# Designing a minibinder against the exodeoxyribonuclease VII small subunit

A single tyrosine is the only aromatic residue in this site on the small subunit of exodeoxyribonuclease VII from Bacteroidales. Beyond it run helices lined with leucines and isoleucines, edged with lysines and glutamates.

Target sequence: MPRKNNAKNYEEAIAALQEILKQVENNELGIDQLAEKLKEAKTLIAYCKEKLYHTDEEIRKILDSEEK

Our 93-residue starting minibinder: MSILKKIEKKLESNEDVEEERIRYIKADIKAAKQFISLLEELIEDLKEILESSAQPGSPAGRKQKEILERFQKLYKTWLENVEELEKLLKALQ

Here is the predicted structure of the unmutated complex.
């Protein structure tokens, strides 16, 4: 299968976040490098939140139509 | 693993100058506080993600919960590290 763009897939973003977590936990980076890694993690989390918002909106539409 | 050991190594290599020791500790505290602030934001965002869409027991849900718990543990560890650095700084001043 062709690969999607960087962190486009929710699962890929979670895996990337897990890798950053491992690097930060390992404690081999300087404190300033650790901050940079967390900024990368914030970007991944923002992506995940956007994907969840779109999915949640689709589910809400379904639930609203059933209520009628 | 020991953030304090890394800091202690740095201090040993610059022990010739007391001012240099204090400068390194202050810089480390500042950077550590920035790191802690980012961790707080991350943890809050992860809690929101987990509550919004994670299904307990699904592979995605278990992975998200694990990531959150590890970031929370890391946050607690770094709070303790900063507290120790601040005690060290106070002792040197």
């Amino acid at each position: 299968m062709p690969r999607k763009n960087n962190a486009k897939n929710y699962e890929e973003a979670i895996a990337a976040l897990q890798e950053i977590l491992k690097q930060v936990e390992n404690n081999e980076l300087g404190i300033d490098q650790l901050a940079e890694k967390l900024k990368e993690a914030k970007t991944l989390i923002a992506y995940c939140k956007e994907k969840l918002y779109h999915t949640d909106e689709e589910i809400r539409k379904i639930l609203d139509s059933e209520e009628k | 693993m020991s953030i304090l050991k890394k800091i202690e190594k740095k201090l040993e290599s610059n022990e010739d100058v007391e001012e240099e020791r204090i400068r390194y500790i202050k810089a480390d505290i500042k950077a550590a506080k920035q790191f802690i602030s980012l961790l707080e934001e991350l943890i809050e965002d992860l809690k929101e993600i987990l509550e919004s869409s994670a299904q307990p027991g699904s592979p995605a849900g278990r992975k998200q919960k694990e990531i959150l718990e590890r970031f929370q543990k890391l946050y607690k560890t770094w709070l303790e590290n900063v507290e120790e650095l601040e005690k060290l700084l106070k002792a040197l001043q």

Every structure and binding effect here is computed, and none is measured. The binder faces the target mainly with helices 2 and 3. Edits are always to the binder, and each variant is built on and compared with the current lead, initially the starting design.

## Helix 3 and the target's leucines

True or false: changing Lys63 to Ile and Leu74 to Trp is predicted to improve binding.

Result: False, the variant is predicted to underperform. Ile63 only grazes target Ile14 and Gln18, where lysine packed. Trp74 keeps target Val24 and adds Leu34, but binder Ile67 and Phe71 both lose target Leu17. The bulkier ring may disturb packing further along the helix.

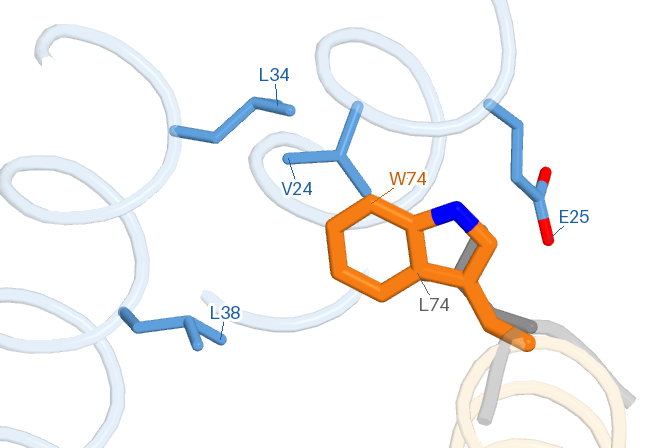
Leu74 to Trp near target Val24, Glu25 and Leu34, with the old side chain gray, the new one orange and target residues blue. These views use one predicted model apiece and draw its polar contacts as dashes; some don't hold up in repeat predictions, and the text doesn't count them.

If we change Glu48 to Asp and Phe71 to Trp, do we lose predicted affinity?

Result: Yes, it falls. Asp48 retains the salt bridge to target Lys49. Trp71 keeps target Leu21 and reaches Ile20, Leu38 and Ala41, but leaves Leu17, as does binder Ile67. Touching more residues need not mean fitting better.

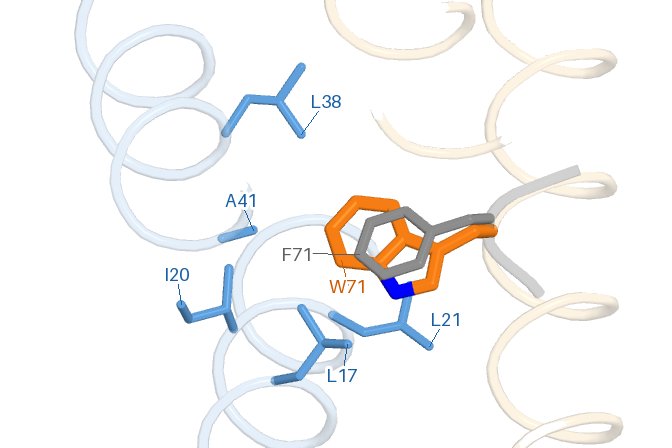
Phe71 to Trp among target Leu17, Ile20, Leu21, Leu38 and Ala41.

What about Ile67 to Leu with Arg70 to Lys: is the target predicted to be held more firmly?

Result: No, far less firmly. The variant has no reliable modelled placement. In the current lead, Ile67 rests on target Leu17, Gln18 and Leu21, while Arg70 covers Leu21 and pairs with Glu25. Both edits preserve chemical class, so shape or reach may matter here.

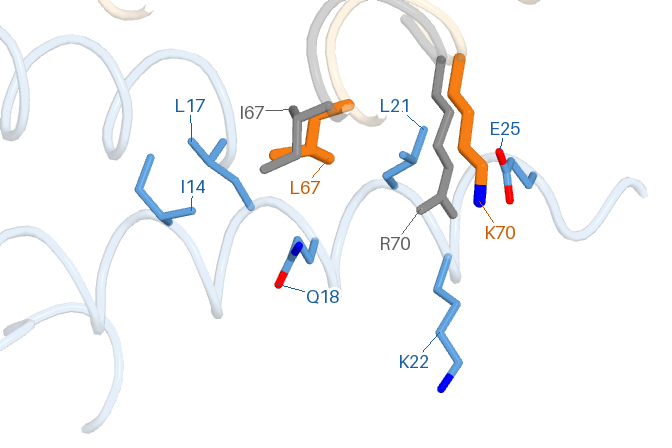
Ile67 to Leu and Arg70 to Lys beside target Leu17, Gln18, Leu21 and Glu25.

## Helix 2 and its neighbours

Should Asp28 to Gln and Ile49 to Val go into an affinity-maturation round?

Result: Yes, they are predicted to boost binding, and this variant becomes the current lead. Gln28 lies against target Ile31, which aspartate hardly reached; a longer, uncharged side chain plausibly suits that nonpolar neighbour. Val49 trades target Ile45 for Cys48 while keeping Lys49 and Leu52. Either edit could supply the gain.

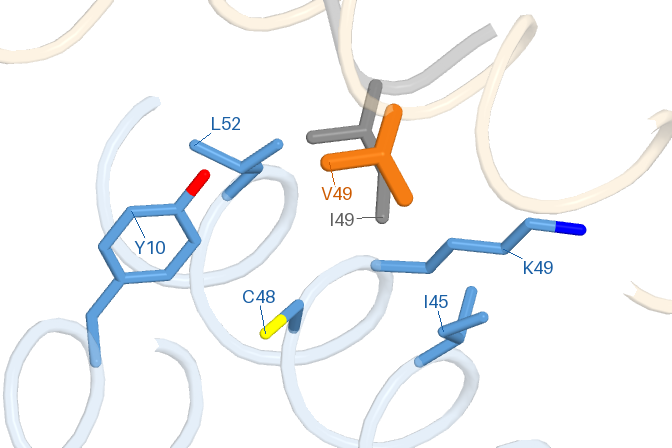
Ile49 to Val near target Ile45, Cys48, Lys49 and Leu52.

Is a variant with Leu46 to Ile and Phe71 to Trp predicted to bind worse?

Result: Yes, it is worse. Ile46 adds target Leu17 to its contact with Ile45, and Trp71 adds target Leu38. However, binder Gln64 loses its hydrogen bond to target Tyr10, binder Asp45 its salt bridge to Lys42, and binder Ile67 its contact with Leu17. Both tryptophan variants cost Ile67 that contact, suggesting crowding.

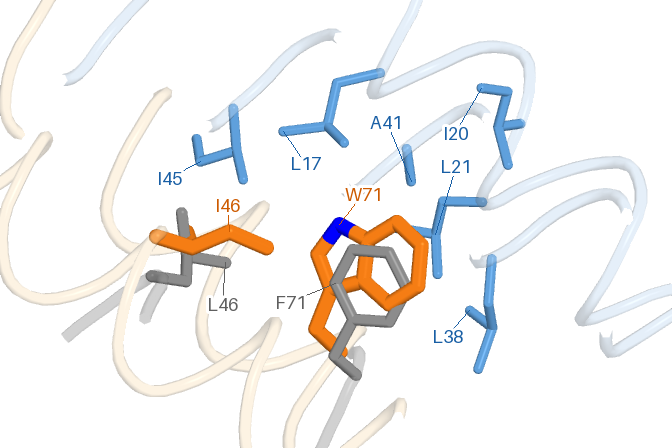
Phe71 to Trp and Leu46 to Ile near target Leu17, Leu21, Leu38 and Ile45.

Would Glu48 to Asp with Trp78 to Tyr count as affinity-maturing?

Result: No, predicted affinity erodes. Asp48 still pairs with target Lys49 but stops packing against it. Trp78 covered target Ile31 and Leu34, whereas Tyr78 merely brushes Asn27 and Leu34. The smaller ring probably leaves this hydrophobic patch less well covered.

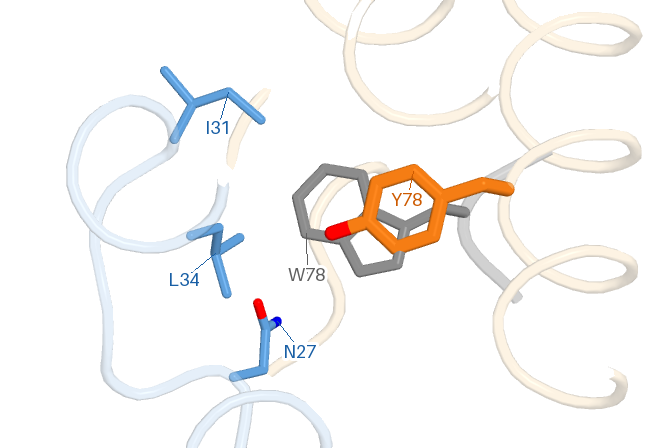
Trp78 to Tyr near target Asn27, Ile31 and Leu34.

True or false: Leu38 to Asp with Lys63 to Tyr is predicted to outperform the current lead.

Result: False, the two roughly tie, and the current lead stays. Asp38 gives up target Ala35 and Lys39 but forms a salt bridge with Lys42, which binder Asp45 loses. Tyr63 keeps target Ile14 and adds packing and a hydrogen bond at Gln18. Gains and losses may cancel.

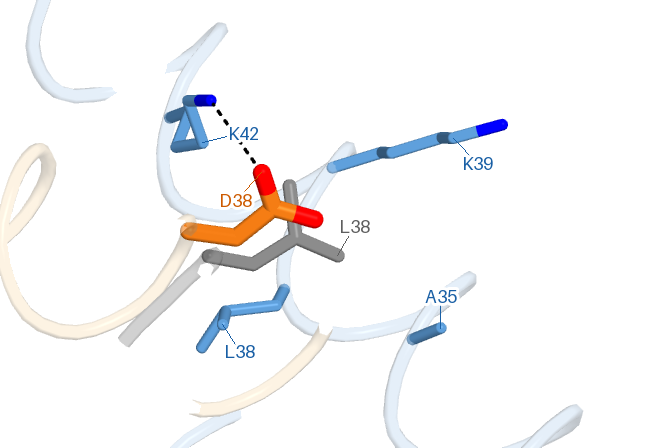
Leu38 to Asp beside target Ala35, Leu38, Lys39 and Lys42.

## Around target Leu21

If we change Lys63 to Glu and Arg70 to His, does predicted affinity drop?

Result: Yes, it drops. Glu63 hydrogen-bonds to target Gln18 but leaves Ile14. His70 stays on target Leu21, yet offers Glu25 a hydrogen bond in place of a salt bridge, and binder Ile67 loses Leu21. Short and mostly neutral, histidine seems a poor substitute for arginine.

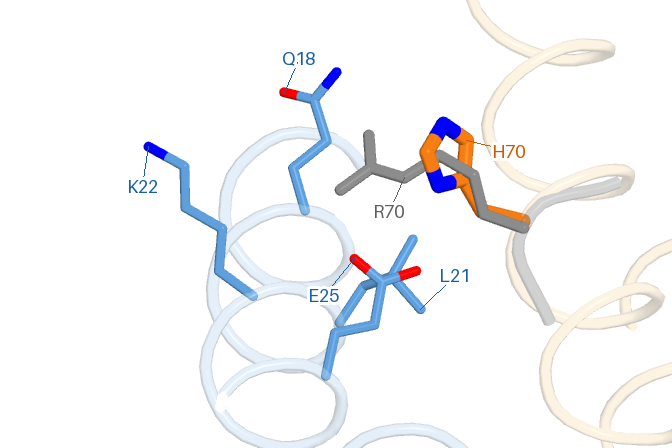
Arg70 to His near target Leu21 and Glu25.

Do you expect Leu46 to Lys with Phe71 to Met to grip the target more firmly?

Result: No, the predicted grip is far weaker, and no dependable binding arrangement emerges. Leu46 lay against target Ile45, and Phe71 against Leu17 and Leu21. Putting a charge into these nonpolar surroundings while removing a rigid ring is plausibly costly.

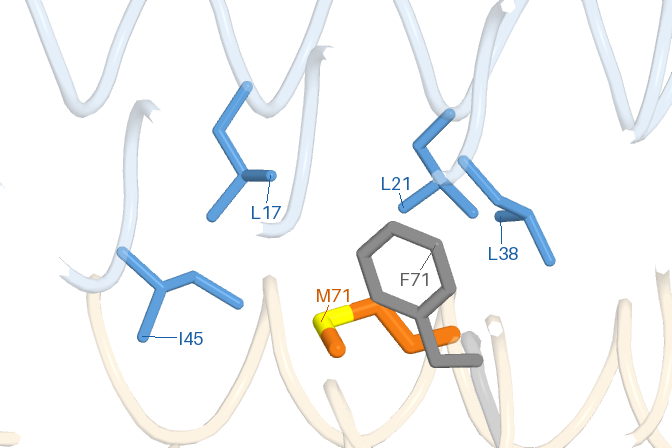
Phe71 to Met near target Leu17 and Leu21, with the variant laid onto the earlier design's pose.

Should Ile67 to Val and Phe71 to Met go forward for maturation?

Result: No, they are predicted to undermine binding. Both new side chains keep only target Leu21. Both lose Leu17, and Val67 also loses Gln18, so they may be too small to fill the space. The complex does form with Met71 here, hinting that Lys46 contributed to the previous outcome.

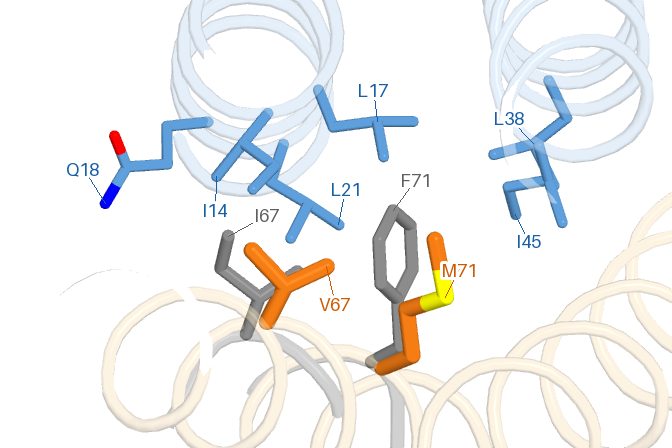
Ile67 to Val and Phe71 to Met near target Leu17, Gln18 and Leu21.

Is a variant with Lys6 to Asn and Phe71 to Tyr predicted to be the poorer binder?

Result: Yes, by a wide margin. Asn6, in helix 1, loses lysine's hydrogen bond to the backbone of target Asn27. Tyr71 hydrogen-bonds to the backbone of target Leu17 instead of packing on that residue, and binder Ile67 loses Leu17 and Leu21. The hydroxyl may disrupt a nonpolar cluster.

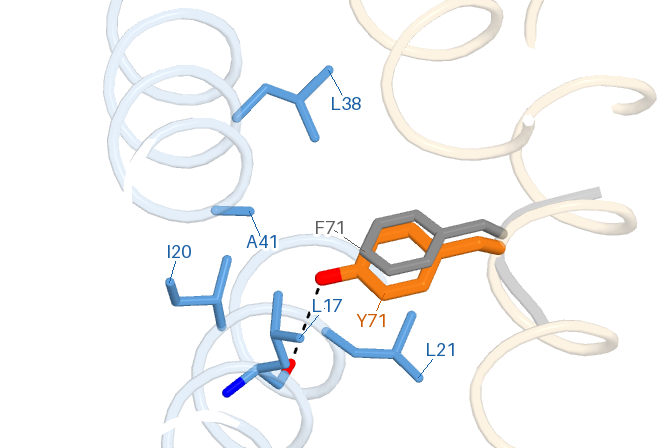
Phe71 to Tyr among target Leu17, Ile20, Leu21 and Leu38.

## Around target Ile31 and Leu34

Would Phe35 to His with Arg70 to Gln mature affinity?

Result: No, predicted affinity declines. His35 keeps target Leu34 and Leu38 and adds packing and backbone hydrogen bonds at Ile31 and Ala35. Gln70 stays on target Leu21 but forfeits the Glu25 salt bridge. That lost charge pair, or a polar ring among hydrophobic residues, may outweigh the additions.

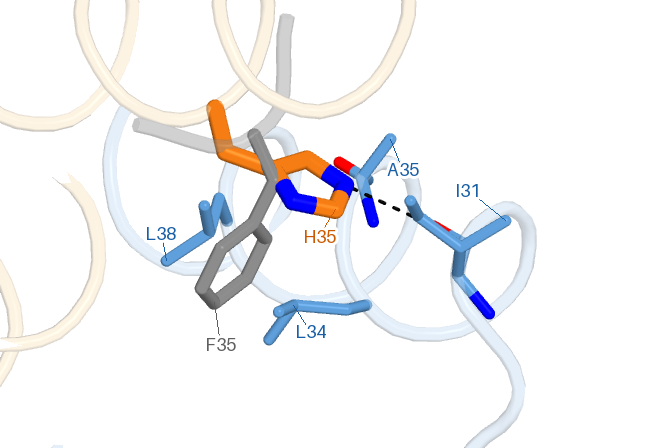
Phe35 to His beside target Ile31, Leu34, Ala35 and Leu38.

True or false: Phe35 to Val with Ser52 to Ala is predicted to beat the current lead.

Result: True, it is predicted to bind better and becomes the current lead. Val35 keeps target Leu34 and Leu38 and adds Ala35, while Ala52 makes less contact with target Leu52 than serine did. A compact nonpolar residue at 35 may let the helices settle together, though alanine's preference for helices could also help.

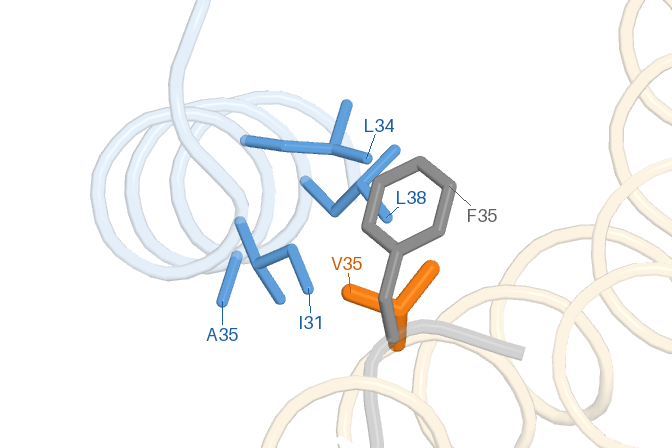
Phe35 to Val beside target Ile31, Leu34, Ala35 and Leu38.

If we change Gln28 to Leu and Trp78 to Tyr, is predicted affinity lost?

Result: Yes, it falls steeply. Leu28 makes no lasting contact with the target, and Tyr78 keeps only target Leu34. Both positions thus let go of target Ile31, which probably explains the loss.

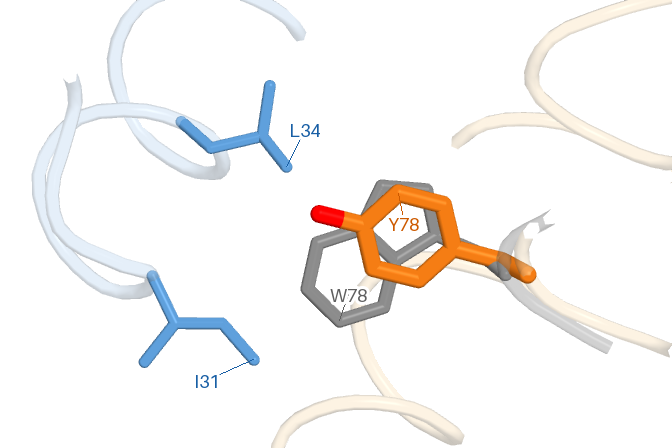
Trp78 to Tyr near target Ile31 and Leu34.

And Ile3 to Tyr with Leu46 to Thr: is the predicted hold any firmer?

Result: Yes, firmer, giving a new current lead. Tyr3, in helix 1, packs on target Ile31 as isoleucine did, while Thr46 scarcely reaches target Ile45. Binder Val35 gains target Ile31 as binder Gln28 slips from it. The ring may cover Ile31 more broadly, but the contacts do not clearly explain the gain.

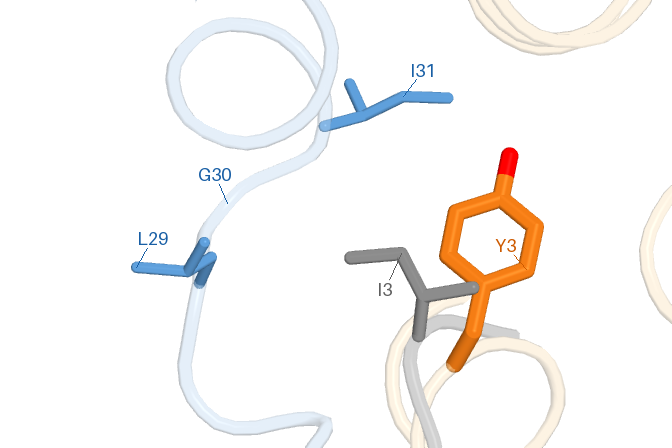
Ile3 to Tyr near target Leu29, Gly30 and Ile31.

## The edges and flanks of the site

Do Ala60 to Asn and Lys73 to Arg belong in a maturation round?

Result: They are optional, as predicted binding is about unchanged, and the current lead stays. Asn60 settles against target Tyr10 and Ile14, where alanine only skimmed Glu11 and Ile14. Neither residue at 73 contacts the target steadily. Extra contact at this edge seems to add little.

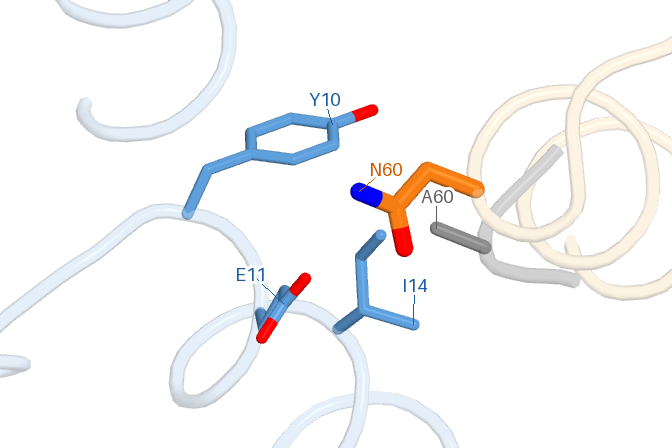
Ala60 to Asn near target Tyr10, Glu11 and Ile14.

Is a variant with Tyr3 to Val and Gln28 to Met predicted to bind less well?

Result: Yes, much less well. Val3 loses target Ile31, while Met28 packs on it more than glutamine did. Methionine apparently cannot make up for the missing ring, consistent with position 3 needing reach, although Met28 could carry its own cost.

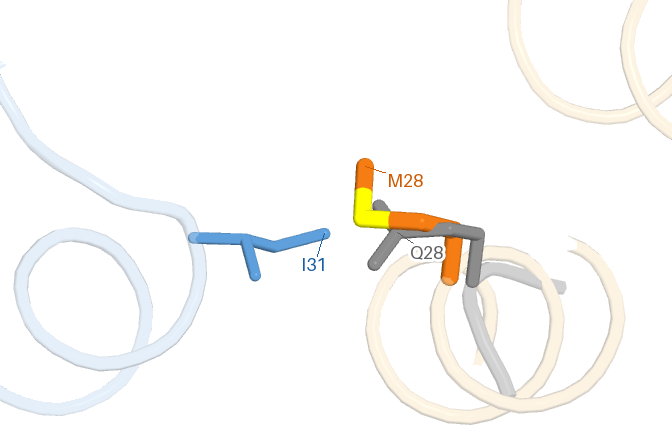
Gln28 to Met beside target Ile31.

Would Leu39 to Tyr with Glu41 to Asp be affinity-maturing?

Result: No, predicted affinity stays flat, and neither edit is kept. Tyr39 rests on target Leu38 as leucine did, and Asp41 preserves both the packing and the salt bridge with target Lys42. The same contacts give much the same outcome.

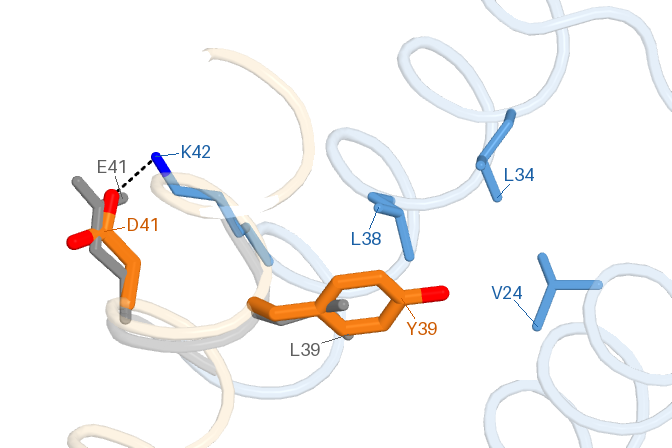
Leu39 to Tyr and Glu41 to Asp near target Leu38 and Lys42.

True or false: Asp45 to Tyr with Phe71 to Tyr is predicted to outperform the current lead.

Result: False, predicted binding is far weaker. Tyr45 hydrogen-bonds to target Tyr10 and packs on it, Cys48, Lys49 and Leu52, but gives up Ile45 and the Lys49 salt bridge. Tyr71 keeps target Leu21. The binder shifts, and its Tyr3 and Val35 lose target Ile31, so new contacts at one end may come at the other's expense.

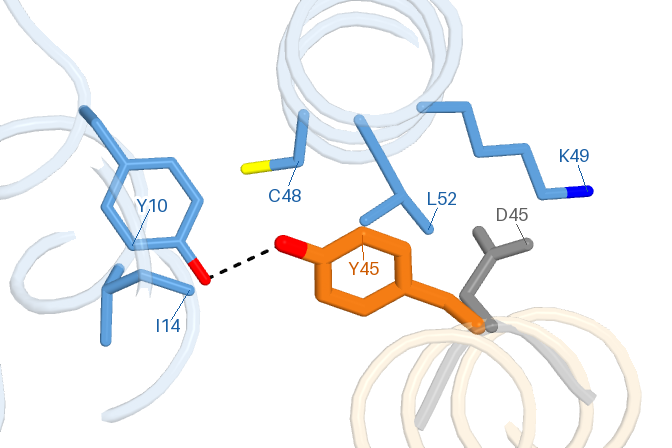
Asp45 to Tyr near target Tyr10, Cys48, Lys49 and Leu52, with the old binder laid onto the new pose.

## What this target asks of a binder

The best design overall carries Ile3 to Tyr, Asp28 to Gln, Phe35 to Val, Leu46 to Thr, Ile49 to Val and Ser52 to Ala. It is predicted to bind far better than the start, with a confidently modelled interface.

Final sequence: MSYLKKIEKKLESNEDVEEERIRYIKAQIKAAKQVISLLEELIEDTKEVLEASAQPGSPAGRKQKEILERFQKLYKTWLENVEELEKLLKALQ

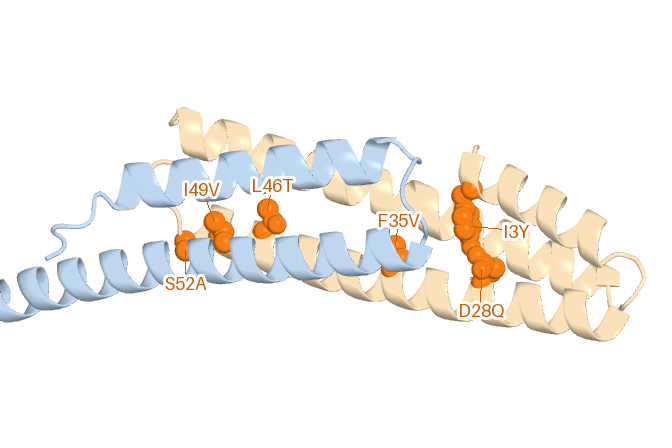
The final complex, with the target pale blue, the binder pale orange and side chains that differ from the start as orange spheres.

Because edits came in pairs, individual preferences remain inferences. The predictions favor a nonpolar centre, with binder Ile67 and Phe71 over target Leu21, Ile67 also reaching Leu17, and binder Leu42 against target Leu38, Ala41 and Ile45. They favor enclosing target Ile31 with large aromatics at binder positions 3 and 78 and a compact valine at 35. Smaller side chains at binder positions 46 and 49 also accompany predicted gains.

Along the flanks, the predictions favor complementary charges: binder Arg70 opposite target Glu25, and acids at binder positions 41, 45 and 48 opposite target Lys42 and Lys49. Binder positions 39, 60 and 73 appear more tolerant. They argue against replacing Phe71, Ile67 or Arg70, shrinking Tyr3 or Trp78, placing lysine at 46, and adding bulk that wins local contacts while unseating the rest of the interface.